# Side chain by side chain: a minibinder for a DUF6455 protein

The target is a DUF6455 domain-containing protein from Celeribacter.

Target sequence: MMSQTAPFQLTYPRPGNACLMHGMAERLGADVERAAASGDISLQELSDMVSRCGDCTQHDACIIWLLDHQGPQVLPPEYCLNTQELHYVRAVQGQISAN

Starting minibinder: NMPDAEAYAVVIFYLKFIRLAALSGDDEMYDELVRKLEDFINENDLSPKVERTAREMLEKVKNRASADEILEMMRAAIQLGLQAAYRERQ

The two are predicted to dock like this:
């Protein structure tokens, strides 16, 4: 019997990194909530992605990049610590193979 | 007031997990998260613009907004949060 209250106990939130991680996911077309709901990533993996943004030292550059790149993007900035995970989510959702 | 970027990030947090609950079909998790979002809005001193935006989103999730509509609200909150974060760091 599994309770769903565990998401509130994940390493979230440091407020600044929630905007950045989800903003980057949105720009890349990586639907992380759907991937978690379908089991393609775990809640632990989703928590790790948010925490990794907290460890990033490039928050100012990331804010500027996200504001400057508001349409769909193929690649995140080179410093993004979530690059591989976001590409994985996009790939399992068929978005990379659609072009 | 709580800084606007911080407030939007908390709203995004709750909308993300509300959307996850909606996609998972978990009504108990959904209702608990909506309650927590409402408590956040009521218990914190938000700027008038942030409070109005957050309450509009709260009403939509109380009325069982679709997962796609929640995604659109998340996109709007993300954009507002990024703009606020940029202004606050200037």
């Amino acid at each position: 019997m599994m309770s769903q209250t565990a998401p509130f106990q994940l390493t979230y939130p440091r407020p600044g990194n929630a905007c950045l991680m989800h903003g980057m996911a949105e720009r890349l077309g990586a639907d992380v909530e759907r991937a978690a709901a379908s089991g393609d990533i775990s809640l632990q993996e989703l928590s790790d992605m948010v925490s990794r943004c907290g460890d990033c030292t490039q928050h100012d550059a990331c804010i500027i990049w996200l504001l400057d790149h508001q349409g769909p993007q193929v690649l995140p900035p080179e410093y993004c610590l979530n690059t591989q995970e976001l590409h994985y989510v996009r790939a399992v959702q068929g978005q990379i193979s659609a072009n | 007031n709580m800084p606007d970027a911080e407030a939007y990030a908390v709203v995004i947090f709750y909308l993300k997990f509300i959307r996850l609950a909606a996609l998972s079909g978990d009504d108990e998790m959904y209702d608990e998260l909506v309650r927590k979002l409402e408590d956040f809005i009521n218990e914190n001193d938000l700027s008038p613009k942030v409070e109005r935006t957050a309450r509009e989103m709260l009403e939509k999730v109380k009325n069982r907004a679709s997962a796609d509509e929640i995604l659109e609200m998340m996109r709007a909150a993300i954009q507002l949060g990024l703009q606020a974060a940029y202004r606050e760091r200037q």

All structures and shifts in binding described here are computational predictions, unconfirmed by measurement.

## 1. What does Lys16Tyr + Leu23Arg + Arg89His do?

It is predicted to impair binding severely, so the starting design remains the parent, the best design so far. There, Lys16 lies against target His22 and Glu33, Leu23 meets target Glu33 and Arg34, and Arg89 pairs with target Asp60. The variant cannot be placed reliably, and no single change can be blamed.

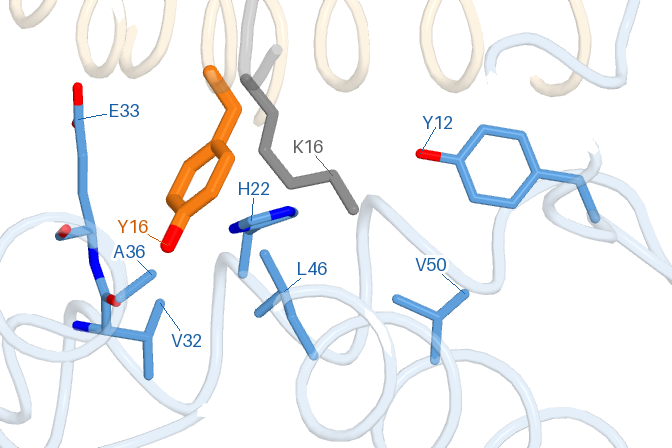
Lys16Tyr near target His22 and Glu33, with the old side chain gray, the new one orange and target residues blue. These views use one predicted model apiece and draw its polar contacts as dashes; the text goes by what most predictions agree on, which may be fewer bonds.

## 2. Does Asp68Tyr matter?

The change is predicted to be tolerated but is not kept. Asp68, on binder helix 4, only grazes target Arg34, and tyrosine finds no lasting partner, suggesting a peripheral position.

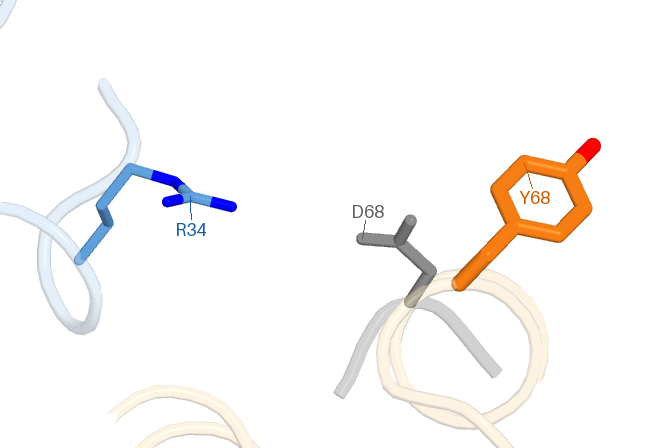
Asp68Tyr beside target Arg34.

## 3. How does Leu20Pro + Leu23Phe + Asp26Leu fare?

This round brings a large predicted loss. Leu20's contacts with target Ala36, Ala37 and Leu43 vanish, Phe23 merely brushes target Arg34, and loop position 26 stays unengaged. Proline lacks a backbone NH and may disturb binder helix 1, though it is not tested alone.

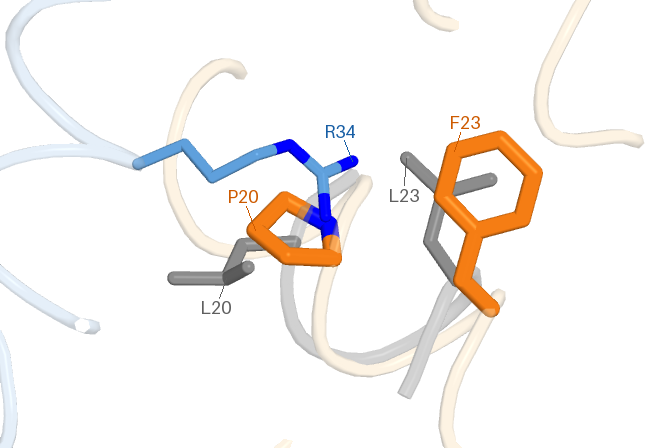
Leu20Pro and Leu23Phe near target Arg34, with the binders superimposed.

## 4. What comes of Met29Gln?

Predicted binding is about the same, and the parent stays. Met29, on binder helix 2, has no consistent contact here, and glutamine hardly reaches target Thr5 and Phe8.

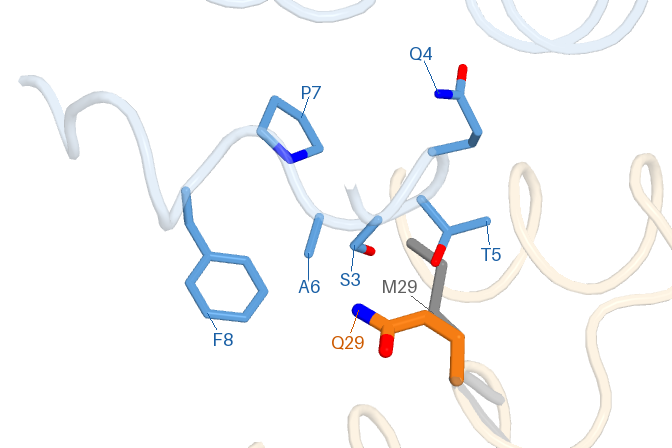
Met29Gln alongside target Ser3 through Phe8.

## 5. What about Phe13Ile + Phe17Met + Leu82Val?

The variant is predicted to bind far worse. Binder position 13 trades target Pro13 for Leu10 while keeping Tyr12, and position 17 leaves target Leu10. Val82 retains target Leu66 and Leu67 and adds Ile63. Losing two aromatic rings may be costly, but their share is unresolved.

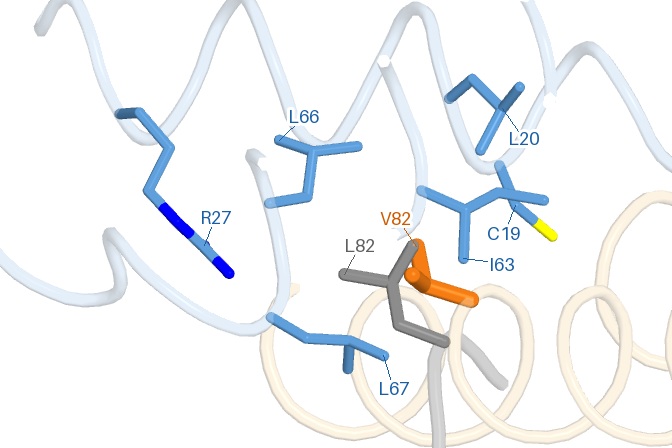
Leu82Val among target Ile63, Leu66 and Leu67.

## 6. Where does Asp26Asn + Met29Thr + Leu82Tyr lead?

The predicted effect is strongly negative, and no dependable bound structure emerges. Of the three original residues, only Leu82 steadily engages the target, at Leu66 and Leu67. A bulky, hydroxyl-tipped ring may fit that greasy patch poorly.

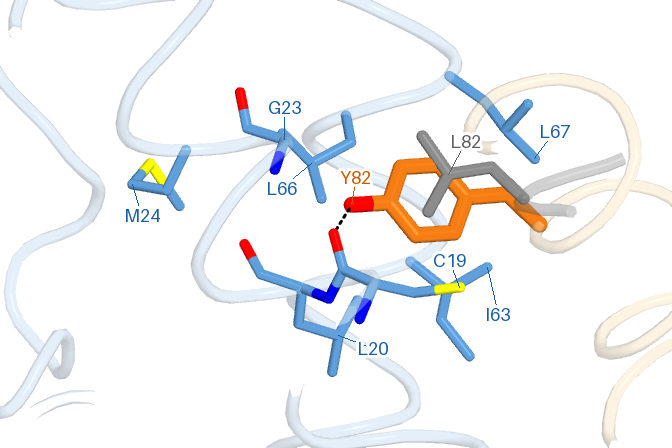
Leu82Tyr with target Cys19, Ile63, Leu66 and Leu67.

## 7. What happens with Phe13Leu + Leu20Lys + Ile78Arg?

The trio is predicted to be very damaging, leaving the binder's placement uncertain. In the parent, Phe13 meets target Tyr12 and Pro13, Leu20 covers a nonpolar patch, and Ile78 rests on target His22 and Gly23. Putting charges into two packed sites is a plausible cause.

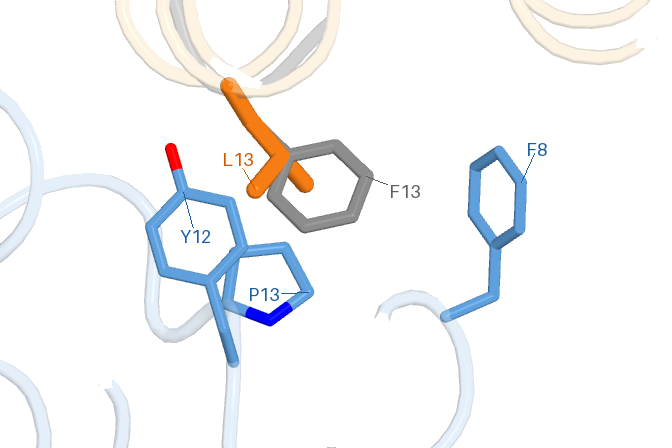
Phe13Leu near target Phe8, Tyr12 and Pro13, with the binders superimposed.

## 8. How does Lys16Asn + Leu23Lys + Met74Arg compare?

It is predicted to improve binding and becomes the parent. The binder shifts, and where Lys16 leaned on target His22 and Glu33, Asn16 hydrogen-bonds to target Asp31 and Glu33. Met74 only skimmed target Glu33, whereas Arg74 forms a salt bridge with it and a hydrogen bond to target His22. These polar links may outweigh the packing that Lys23 gives up.

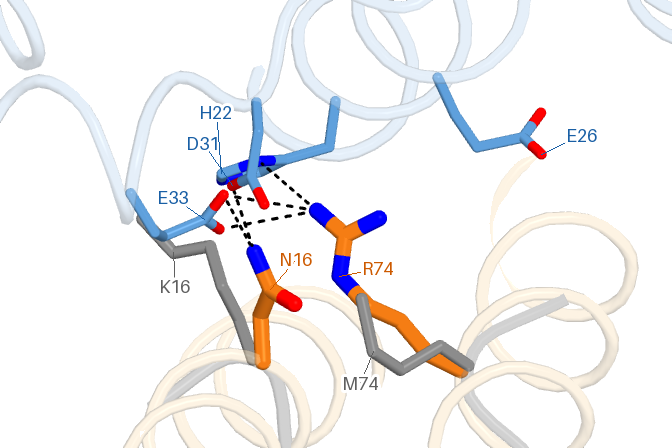
Lys16Asn and Met74Arg near target His22, Glu26, Asp31 and Glu33, with the binders superimposed.

## 9. What follows from Phe17Ile + Leu20Val + Lys36Gly?

A large loss is predicted. Ile17 keeps target Glu33 but drops Met2 and Pro7, Val20 holds only target Arg34, and Gly36 abandons target Phe8. All three side chains shrink, so the cost may be cumulative.

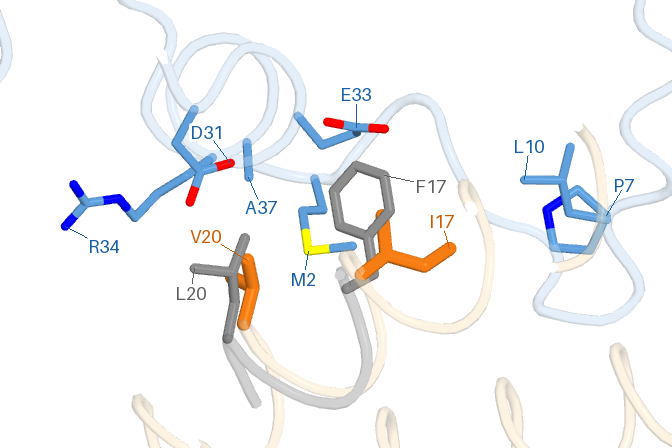
Phe17Ile and Leu20Val with target Met2, Pro7, Glu33 and Arg34.

## 10. What does Lys23Leu do alone?

This reversion is predicted to impair binding. Leucine regains target Glu33 and Arg34, but the binder moves, and its Asn16 exchanges hydrogen bonds to target Asp31 and Glu33 for one to His22. Local packing seems to come at a neighbor's expense.

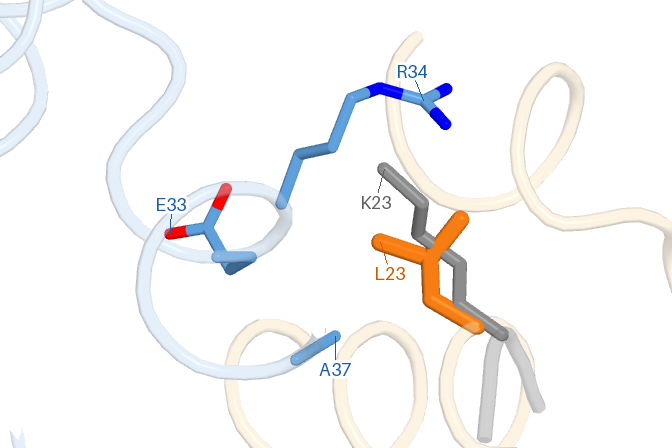
Lys23Leu near target Glu33, Arg34 and Ala37, with the binders superimposed.

## 11. How about Ala9Asn + Asp26Asn + Gln79Glu?

The design is predicted to bind much worse. Asn9 adds hydrogen bonds to the target backbone at Gly16 and Cys19, but the binder shifts and Asn16 loses its bonds to target Asp31 and Glu33. Glu79 turns a hydrogen bond with target Arg27 into a salt bridge, yet nearby target Glu26 may repel it. Asn26 makes no stable contact.

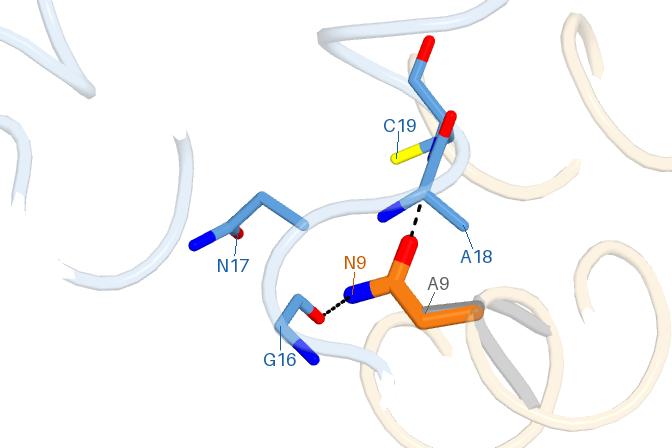
Ala9Asn beside target Gly16 through Cys19, with the binders superimposed.

## 12. What is the effect of Asn16Asp + Phe17Ile + Leu20Arg?

The predicted effect is sharply negative, with no trustworthy model of the complex. All three parent residues touch target Glu33. Asp16 would replace a hydrogen-bond donor with a negative charge beside target Asp31 and Glu33, one possible source of trouble.

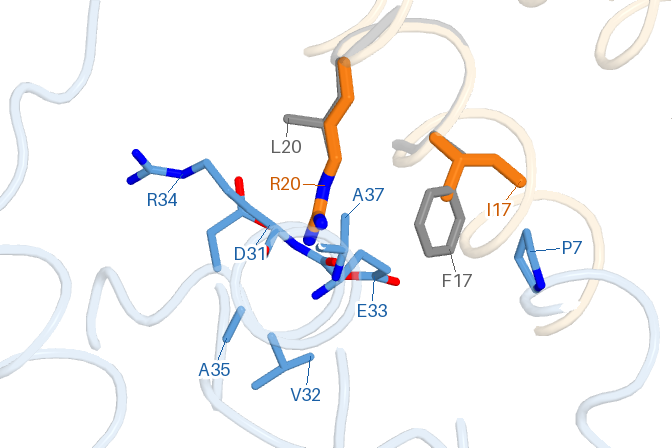
Leu20Arg and Phe17Ile near target Pro7, Glu33 and Arg34, with the binders superimposed.

## 13. Where does Ile12Val + Asn16Ser + Lys23Leu land?

It yields a predicted gain and is carried forward. Ile12 sat on target His22, while Val12 also reaches target Ala18 and Cys19. Ser16 hydrogen-bonds to that histidine, and the binder resettles with Phe17 against target Phe8 and Leu46. Leu23 returns to target Glu33 and Arg34. Since it was unfavorable alone, its value appears to depend on the smaller residues at 12, 16 or both.

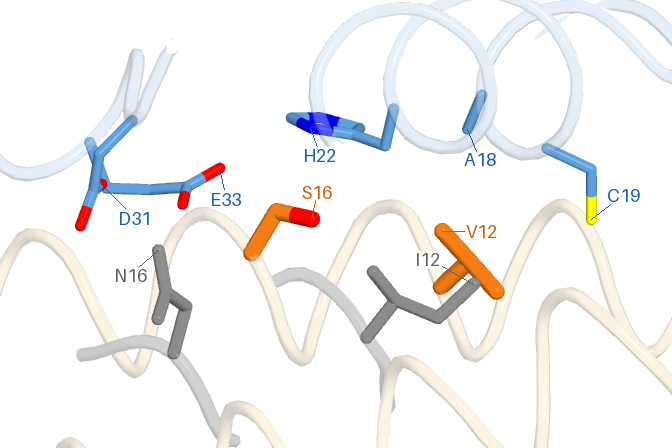
Ile12Val and Asn16Ser with target Ala18, Cys19, His22, Asp31 and Glu33.

## 14. Does Phe17Leu matter?

Leucine is predicted to be tolerated, though the parent keeps phenylalanine. The ring's packing against target Phe8, Leu10 and Leu46 dwindles to a faint touch on Leu46. The contacts do not explain why this costs so little.

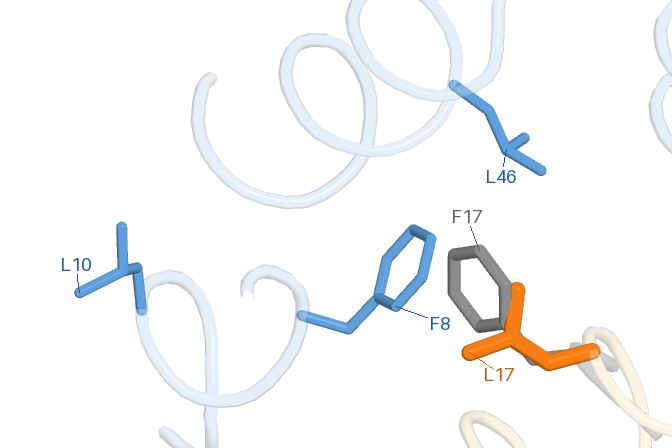
Phe17Leu among target Phe8, Leu10 and Leu46.

## 15. What does Val12Glu + Ser16Asn + Arg19Asp bring?

Together they are predicted to be highly damaging. Glu12 scarcely reaches valine's former partners, and Asp19 forfeits salt bridges to target Asp31 and Glu33, although Asn16 still bonds to target His22. Added negative charge probably suits this acidic stretch badly.

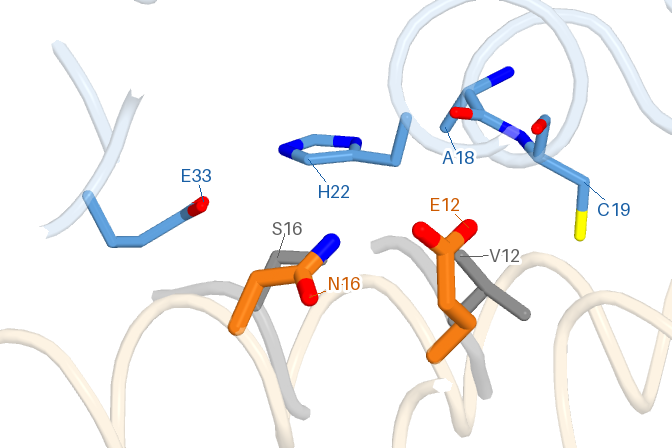
Val12Glu and Ser16Asn near target Ala18, Cys19, His22 and Glu33.

## 16. What does Leu20Val do alone?

The change is predicted to be advantageous and joins the parent. Valine meets the same target residues as leucine: Glu33, Ala36 and Ala37. Elsewhere, binder Val10 and Phe13 gain target Pro15, while Arg74 leaves target His22. The shorter side chain may let helix 1 seat better. In round 9 it came with a different parent and two other changes.

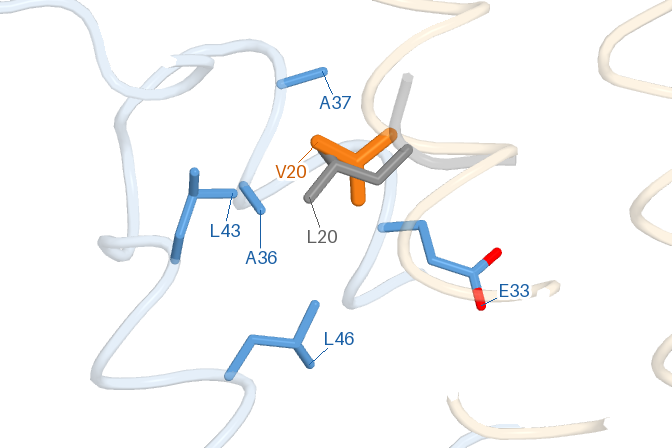
Leu20Val facing target Glu33, Ala36 and Ala37.

## 17. How does Ile78Met fare?

The predicted effect is neutral, so isoleucine stays. Methionine extends beyond target His22 to Cys19, Gly23 and Glu26, but binder Val10 and Phe13 lose target Pro15. These differences may cancel out.

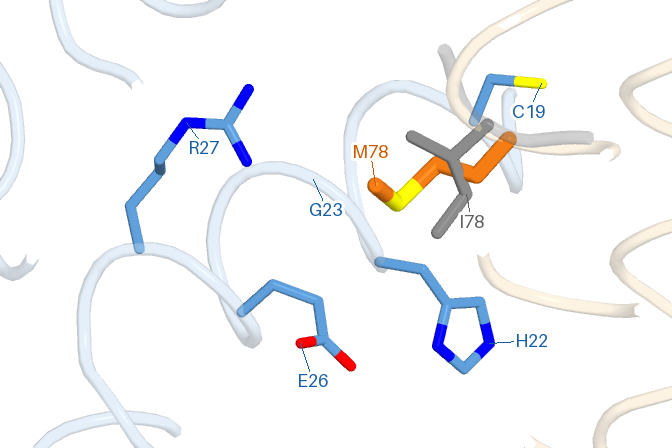
Ile78Met with target Cys19, His22, Gly23 and Glu26.

## 18. What comes of Ser24Met + Leu71Arg + Arg75Lys?

Neither gain nor loss is predicted, and the parent stands. The salt bridge to target Glu26 passes from binder position 75 to 71, apparently an even trade. Met24 settles against target Ala37, which serine only grazed.

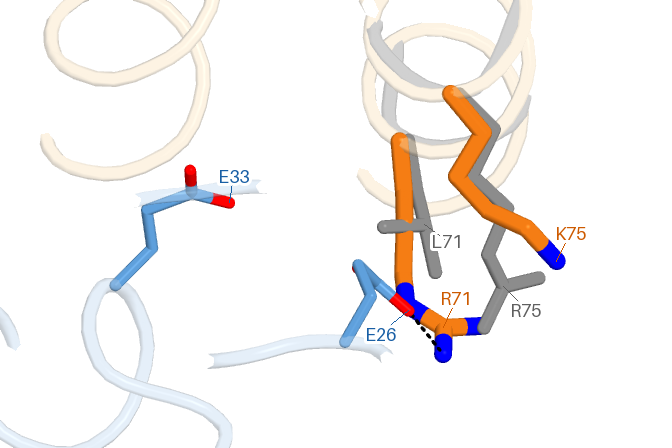
Arg75Lys and Leu71Arg near target Glu26 and Glu33.

## 19. What happens with Ser24Gln + Asp26Thr + Leu33Val?

These changes are predicted to be tolerated but are not adopted. Gln24 adds a hydrogen bond to the backbone of target Ala37, Thr26 stays off the interface, and Val33 preserves leucine's contact with target Phe8.

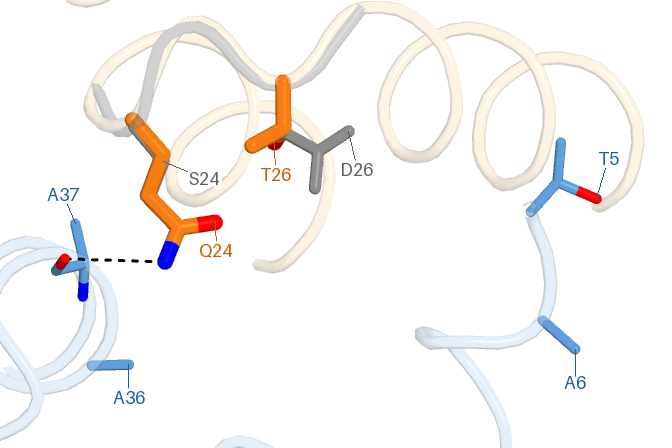
Ser24Gln and Asp26Thr with target Thr5, Ala6, Ala36 and Ala37.

## What does this target want from a binder?

The best design comes from round 16. It carries Ile12Val + Lys16Ser + Leu20Val + Met74Arg and is predicted to bind far better than the start, with a confidently modelled interface.

Final sequence: NMPDAEAYAVVVFYLSFIRVAALSGDDEMYDELVRKLEDFINENDLSPKVERTAREMLEKVKNRASADEILEMRRAAIQLGLQAAYRERQ

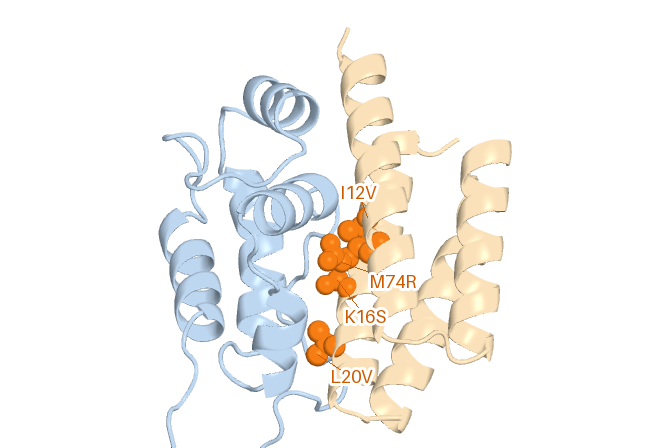
The final complex, with the target pale blue, the binder pale orange and side chains that differ from the start as orange spheres.

On binder helix 1, the predictions favor compact residues at 12, 16 and 20: Val12 against target Ala18, Cys19 and His22, Ser16 bonding to target His22 and Glu33, and Val20 over target Ala36 and Ala37. Larger hydrophobic residues flank them, with Phe13 and Phe17 covering the target's N-terminal loop and Leu23 lying on target Glu33 and Arg34. Leucine also serves at 17.

The target's acids are best met by positive charges: binder Arg19 for Asp31 and Glu33, binder Arg74 and Arg75 around Glu26, and binder Arg89 for Asp60. Helix 4 also supplies nonpolar packing, with Ile78 on target His22 and binder Leu82, Ala85 and Tyr86 along target Ile63 to Leu67.

Although the evidence comes from combined changes, the predictions argue against acids at binder positions 12, 16 and 19, proline or positive charge at 20, and tyrosine at 16 or 82. They favor a well-seated helix 1 over extra contacts at the rim.